# Antibody substitutions against a Roadblock/LAMTOR2 domain

A loop threonine, just past a glycine and a proline, lay in the midst of the site on the target, a Roadblock/LAMTOR2 domain-containing protein from a Planctomycetota bacterium. The binder was an antibody Fv. All structures and binding changes here were computed, and none was checked by measurement.

Target sequence: MIDILQALNQAPGIKGSMIVTEDGLVVQEDLGPTLDKETVSALSANIIMTTKRMISKLGWKTFKRYILSAAYGRIVLHDLNGPFLVVVTDMNIKVDQILIEIASAAKKFQKKKQISG

Starting Fv: VH: EVKLVESGGDLVKPGGSLKLSCAASGFTFGGYLMSWVRQTPDKRLEWVATINHLFNLTYYPDSVKGRFTISRDNAKNTLYLQMSSLKSEDTAMYYCARDQSDDEGGMDYWGQGTTVTVSS VL: DIELTQSPSSLTVTAGEKVTMSCKSSQSLLFKSWKKNYLTWYQQKPGQPPKLLIYWASTRHSGVPDRFTGSGSGRDFTLTISSVQAEDLAVYYCQNLLKYPFTFGAGTKLELK

Heavy- and light-chain residues carry the prefixes H: and L:, with sequential numbering along each chain, and target residues carry no prefix. Each mutant was compared with the parent sequence, meaning the best design up to that point.

At the start, H:Leu33, H:Asp102 and L:Tyr100 surrounded that threonine, Thr34. CDR-H2 reached the Tyr72 loop, its flanking strands and helical Thr39, while CDR-L1 covered Asn9, Lys15 and the stretch from Asp30 to Pro33.

## Mutant 1

Changing H:leucine 54 to methionine, H:leucine 57 to asparagine, L:lysine 32 to serine and L:tyrosine 100 to phenylalanine gave a large predicted loss. In the parent, H:Leu54 had rested against Tyr72 and Asp90, H:Leu57 had met Thr39, and L:Lys32 had grazed Gln6. L:Tyr100 had hydrogen-bonded to the Thr34 backbone, and phenylalanine lacks its hydroxyl. The mutant could not be placed reliably on the target, so the cause remained open.

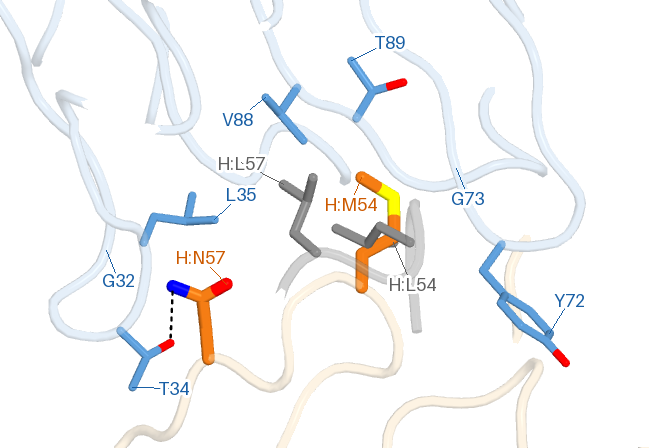
H:leucine 54 to methionine and H:leucine 57 to asparagine near Thr34, Leu35 and Tyr72, with old side chains gray, new ones orange and target residues blue. The close-ups each come from a single predicted structure, whose polar contacts are dashed; a bond that most other predictions lack is treated as absent in the text.

## Mutant 2

With H:leucine 54 to glutamate, L:phenylalanine 31 to glutamine, L:tyrosine 100 to threonine and L:phenylalanine 102 to tyrosine, predicted affinity was far lower. No trustworthy complex emerged. The substitutions removed rings that had covered Asp30 to Gly32 and Thr34, and put an acid at a position facing Asp90, any of which could have hurt. L:Phe102 had only brushed Pro33.

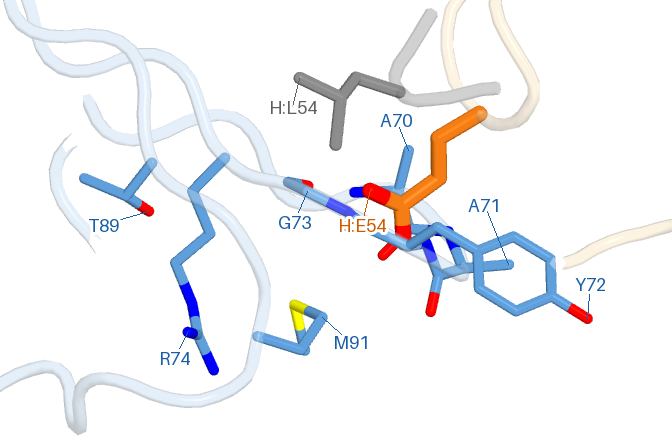
H:leucine 54 to glutamate, laid onto the parent's pose near Ala70, Tyr72 and Arg74.

## Mutant 3

The combination of H:aspartate 102 to glutamate, L:phenylalanine 31 to tyrosine, L:tryptophan 34 to phenylalanine and L:tyrosine 38 to isoleucine scored far below the parent. L:Trp34 had lain against Lys15, Gly32 and Pro33 and hydrogen-bonded to the Asn9 backbone, which a phenylalanine side chain cannot do. The other positions had also touched the stretch from Asp30 to Thr34. With the new pose uncertain, no single substitution could be blamed.

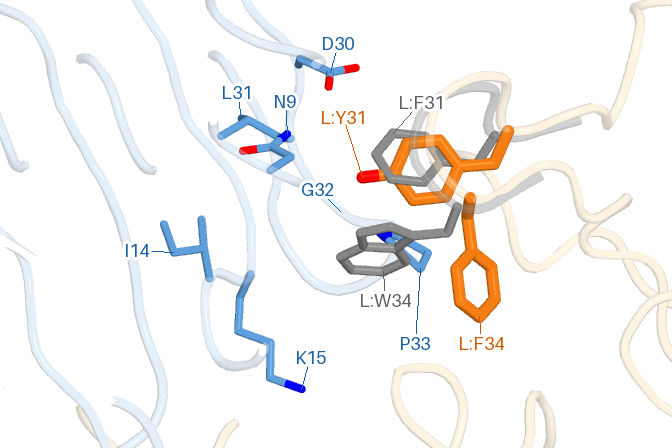
L:phenylalanine 31 to tyrosine and L:tryptophan 34 to phenylalanine, laid onto the parent's pose near Asn9, Lys15, Asp30 and Pro33.

## Mutant 4

Pairing H:glycine 30 to serine with H:leucine 54 to phenylalanine was computed to be strongly unfavorable. Both positions had bordered Tyr72, the glycine only marginally. Added bulk may have crowded that loop, but the modelled complex was too uncertain to show it.

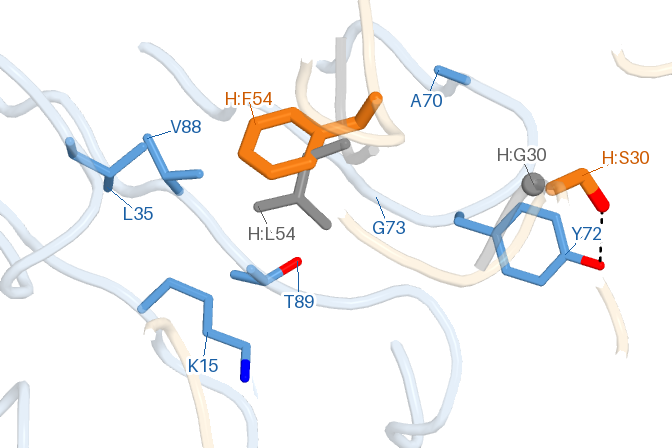
H:glycine 30 to serine and H:leucine 54 to phenylalanine near Ala70, Tyr72 and Val88.

## Mutant 5

A lone substitution in CDR-H1, H:leucine 33 to isoleucine, produced a predicted gain. Isoleucine, equal in size but branched nearer the backbone, kept the contact with Thr34. H:Gln100 replaced H:Asp102 against that threonine, H:Asp102 now lay near the like-charged Asp90, and L:Tyr100 lost its backbone hydrogen bond. These shifts did not explain the gain. The mutant became the parent sequence.

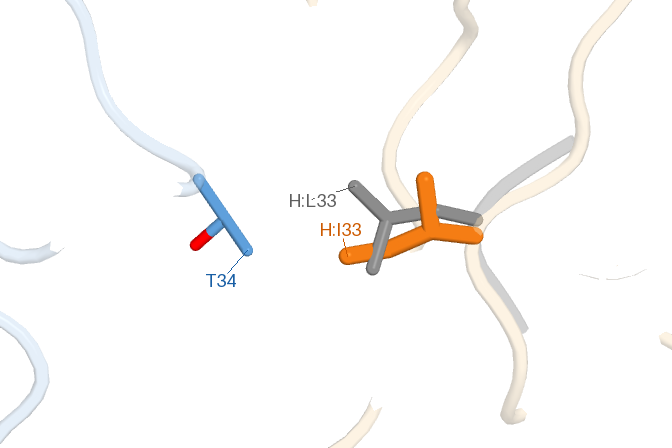
H:leucine 33 to isoleucine beside Thr34.

## Mutant 6

A mutant carrying H:glycine 30 to tyrosine, H:glycine 31 to tyrosine, H:tyrosine 59 to glutamine and L:tryptophan 34 to glutamine was predicted to bind much more weakly. It added large rings at the edge of Tyr72 and removed those lying on Asp36 and Thr39 and on Lys15 and Pro33. Crowding or lost surface could have been responsible, but there was no dependable pose to inspect.

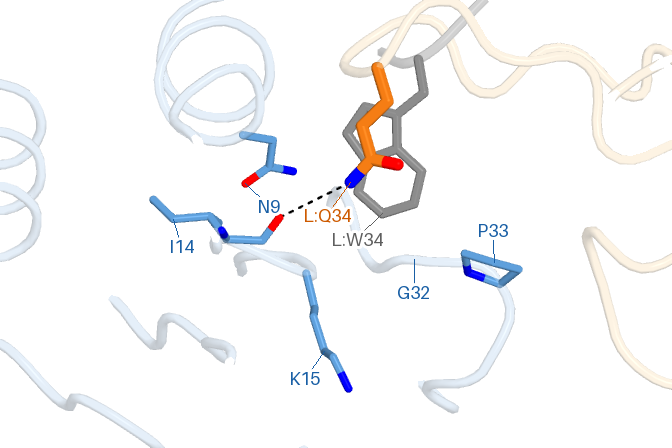
L:tryptophan 34 to glutamine near Asn9, Lys15, Gly32 and Pro33.

## Mutant 7

On its own, L:tyrosine 38 to isoleucine lowered predicted affinity. Isoleucine still touched Pro33, but L:Trp34 lost its Asn9 hydrogen bond and its contacts with Lys15 and Gly32. New contacts from H:Asp102 to Lys15 and from L:Phe31 to Pro33 apparently did not compensate. The tyrosine ring may have helped position the tryptophan.

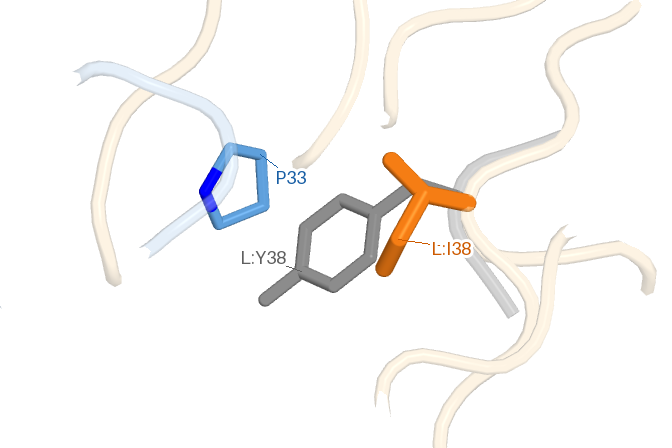
L:tyrosine 38 to isoleucine beside Pro33.

## Mutant 8

The substitution H:glycine 30 to tyrosine scored below the parent. The new ring turned a marginal contact with Tyr72 into a fuller one, but H:Phe55 lost touch with Leu68, which it had reached in the parent. A side chain here may have nudged CDR-H2 out of position, at a cost greater than the added contact was worth.

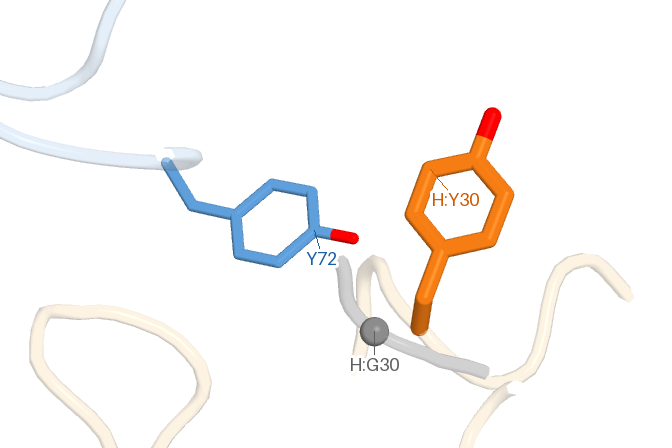
H:glycine 30 to tyrosine beside Tyr72.

## Mutant 9

Predicted affinity fell sharply with H:histidine 53 to phenylalanine and H:phenylalanine 55 to methionine. H:His53 had leaned on Tyr72, and H:Phe55 had spread across Leu68, Ala70, Gly73, Arg74 and Ile75. Flexible methionine might cover that strand surface less well than a flat ring, although the pose was unreliable and the substitutions were not separated.

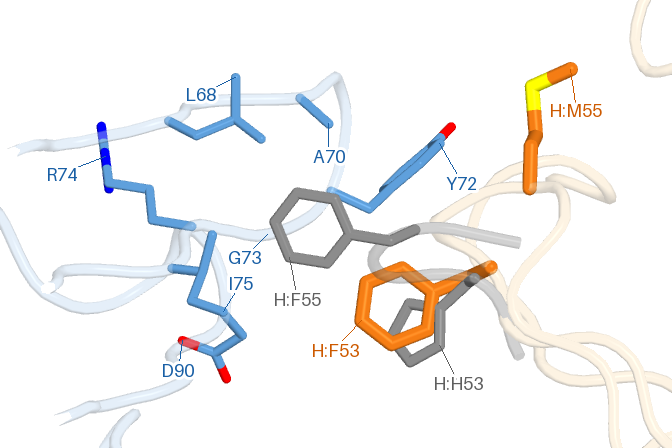
H:histidine 53 to phenylalanine and H:phenylalanine 55 to methionine, laid onto the parent's pose near Leu68, Tyr72 and Ile75.

## Mutant 10

Together, H:histidine 53 to arginine, L:leucine 30 to tyrosine, L:phenylalanine 31 to tyrosine and L:phenylalanine 102 to tryptophan were computed to be favorable. H:Arg53 kept the Tyr72 contact and formed a salt bridge with Asp90, despite lying near the positive Lys15. L:Tyr31, now bearing a hydroxyl, hydrogen-bonded to Asn9 and Asp30 and extended its ring contacts to Pro33. L:Trp102 reached Thr34, where phenylalanine had only skimmed Pro33. Neither residue at L:30 touched the target consistently.

Elsewhere, H:Asn52 and H:Tyr59 gained hydrogen bonds to the Thr34 backbone and H:Leu54 met Lys15, while H:Gln100 left Thr34 and L:Ser33 lost a backbone hydrogen bond to Gln10. Better polar pairing plausibly helped, though no substitution was isolated. All four were carried forward.

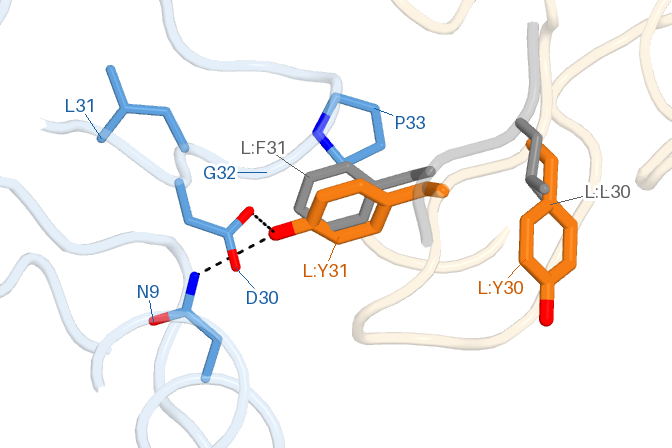
L:phenylalanine 31 to tyrosine and L:leucine 30 to tyrosine, shown with Asn9, Asp30 and Pro33.

## Mutant 11

In the new parent, L:tyrosine 38 to isoleucine gave a predicted loss. As in mutant 7, the Pro33 contact survived while L:Trp34 let go of Asn9 and Lys15. The salt bridge from H:Arg53 to Asp90 also disappeared. The repetition strengthened the inference that L:Tyr38 supported its neighbors.

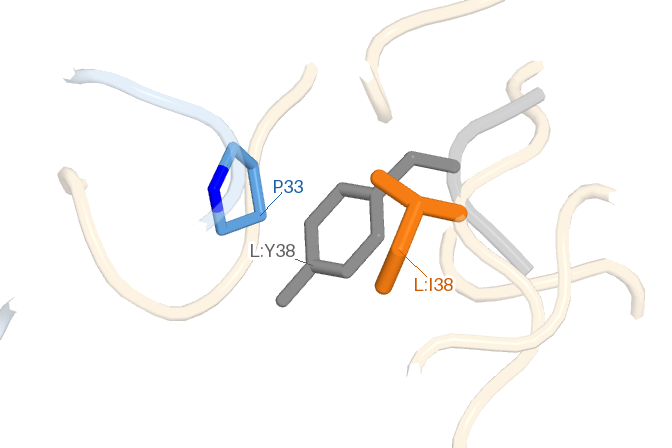
L:tyrosine 38 to isoleucine next to Pro33.

## Mutant 12

With H:arginine 53 to isoleucine and L:leucine 98 to valine, the Fv scored far below the parent. Isoleucine could not pair with Asp90 as arginine had, whereas L:Leu98 had made only a glancing contact with Pro33. That made the heavy-chain substitution the likelier cause, but no credible complex was available to confirm it.

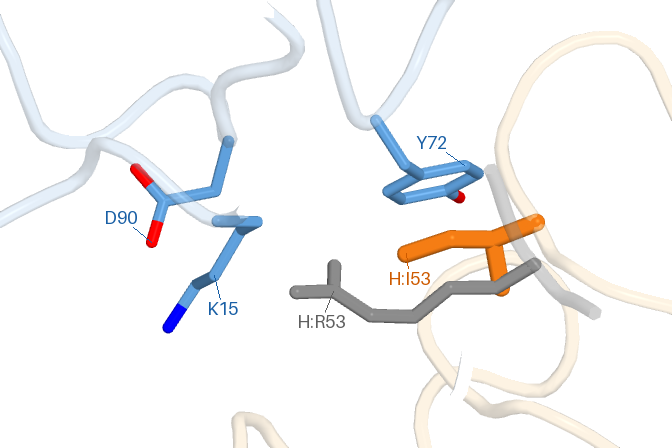
H:arginine 53 to isoleucine near Lys15, Tyr72 and Asp90.

## Mutant 13

Combining H:leucine 57 to phenylalanine with H:aspartate 99 to phenylalanine raised predicted affinity. Leucine had reached only Thr39, but H:Phe57 also covered Leu35 and the helical Val40 and Leu43, a nonpolar patch well suited to a ring. In CDR-H3, H:Phe99 settled against Thr34, where aspartate had made no lasting contact. H:Asp102 lost its contact with Lys15. Either ring, or both, may have helped by burying more surface, and both entered the parent sequence.

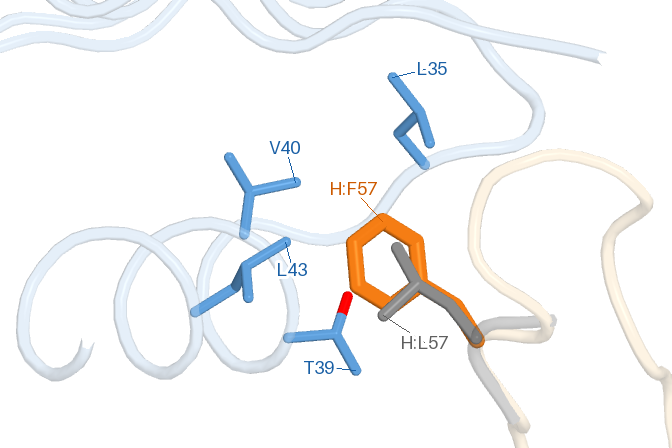
H:leucine 57 to phenylalanine near Leu35, Thr39, Val40 and Leu43.

## Mutant 14

The substitution H:tyrosine 59 to glutamine left predicted affinity about the same. Tyrosine had hydrogen-bonded to the Thr34 backbone and touched Leu35, Asp36 and Thr39. Glutamine kept Asp36 and hydrogen-bonded to Thr39 instead, while L:Tyr100 lost contact with Leu35. The new bond may have offset those losses. The parent was retained.

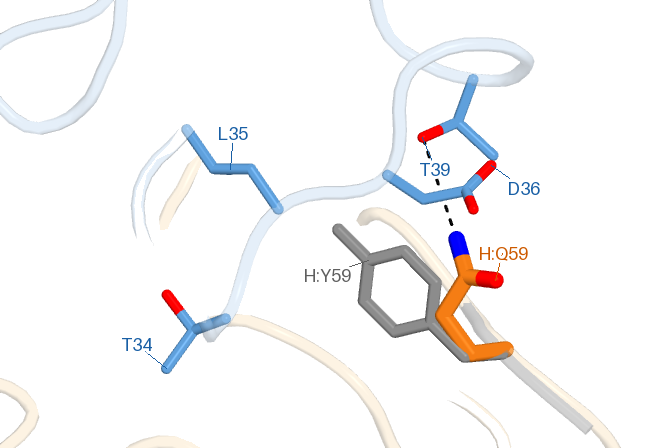
H:tyrosine 59 to glutamine near Thr34, Asp36 and Thr39.

## Mutant 15

The set of H:leucine 54 to aspartate, H:phenylalanine 57 to leucine, H:tyrosine 59 to arginine and L:leucine 98 to valine was computed to be highly unfavorable. H:Asp54 left Lys15 and hydrogen-bonded to the backbone from Ala71 to Gly73. H:Leu57 retained only Thr39, H:Arg59 bonded to the backbone of Pro33 instead of Thr34, and L:Val98 remained peripheral.

The Lys15 salt bridge passed from H:Asp103 to H:Glu104, L:Tyr31 lost Asn9, and L:Trp102 lost Thr34. New hydrogen bonds, including one from H:Thr58 to Thr39, seemingly could not make up for the lost ring contacts and the cost of taking charged groups out of water.

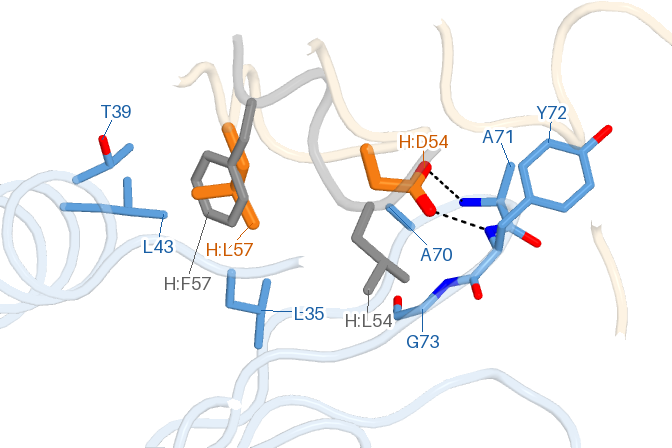
H:leucine 54 to aspartate and H:phenylalanine 57 to leucine near Thr39, Leu43, Ala71 and Tyr72.

## Mutant 16

After H:tyrosine 59 to asparagine and L:tyrosine 31 to methionine, the Fv was predicted to bind more weakly. Asparagine, shorter than glutamine, scarcely reached Asp36 and Thr39. Methionine kept only Pro33, giving up the hydrogen bonds to Asn9 and Asp30. L:Trp34 still touched Asn9 but lost its hydrogen bond there and its Pro33 contact, while L:Ser33 regained its bond to Gln10. Either substitution could have accounted for the decline.

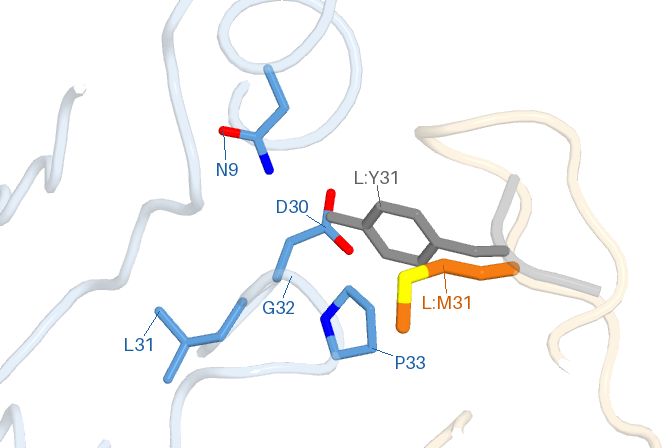
L:tyrosine 31 to methionine near Asn9, Asp30 and Pro33.

## Mutant 17

A mutant with H:leucine 54 to isoleucine and H:tyrosine 59 to glutamine scored about level with the parent. H:Ile54 exchanged Lys15 for Gly73 and Val88, and H:Gln59 behaved as in mutant 14. Since glutamine alone had been neutral, isoleucine appeared to be tolerated too, perhaps because it preserved leucine's size and nonpolar character. Neither was carried forward.

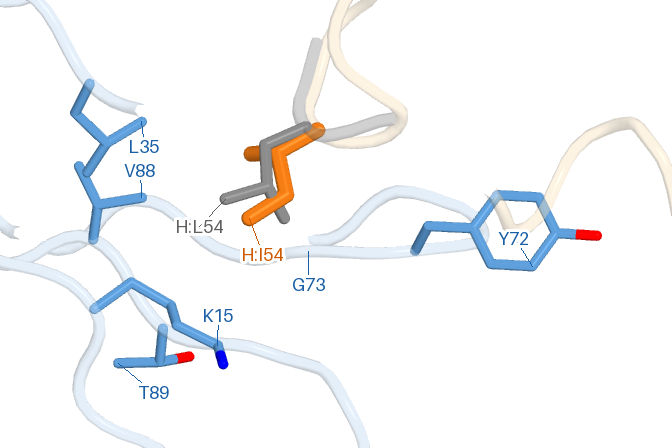
H:leucine 54 to isoleucine near Lys15, Gly73 and Val88.

## The final design and what the target favored

Mutant 13 was the best design overall, with a confidently modelled interface and a predicted affinity far above the start. It carried H:Ile33, H:Arg53, H:Phe57, H:Phe99, L:Tyr30, L:Tyr31 and L:Trp102.

Final Fv: VH: EVKLVESGGDLVKPGGSLKLSCAASGFTFGGYIMSWVRQTPDKRLEWVATINRLFNFTYYPDSVKGRFTISRDNAKNTLYLQMSSLKSEDTAMYYCARFQSDDEGGMDYWGQGTTVTVSS VL: DIELTQSPSSLTVTAGEKVTMSCKSSQSLYYKSWKKNYLTWYQQKPGQPPKLLIYWASTRHSGVPDRFTGSGSGRDFTLTISSVQAEDLAVYYCQNLLKYPWTFGAGTKLELK

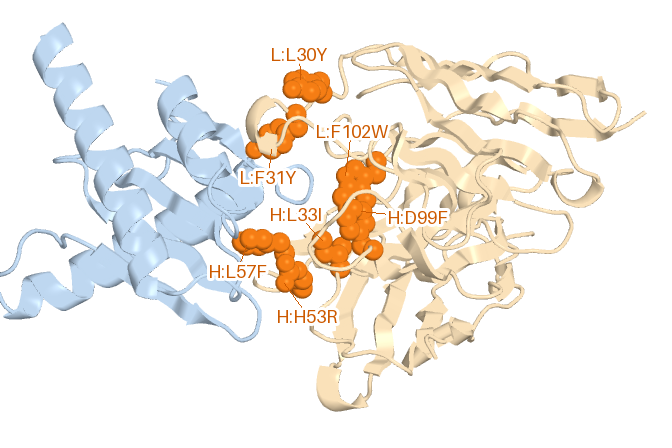
The whole final complex, with the target pale blue, the binder pale orange and side chains that differ from the start as orange spheres.

The predictions favored enclosing Thr34 with isoleucine at H:33 and rings at H:99, L:100 and L:102, while hydrogen-bonding to its backbone. They favored phenylalanines at H:55 and H:57 for the nonpolar strand and helix surfaces, arginine at H:53 opposite Asp90, and a CDR-H3 acid opposite Lys15. From Asn9 to Pro33, they favored rings able to hydrogen-bond, L:Tyr31 and L:Trp34, supported by L:Tyr38. Several of these preferences rested on grouped substitutions. H:59 accepted tyrosine or glutamine, and H:54 leucine or isoleucine.

The clearest things to avoid were isoleucine at L:38 and tyrosine in place of H:Gly30, each a predicted loss on its own. With less certainty, the predictions also disfavored charged, aromatic or longer side chains at H:54, nonpolar ones at H:53, and giving up the rings at H:55, H:57, L:31 or L:34.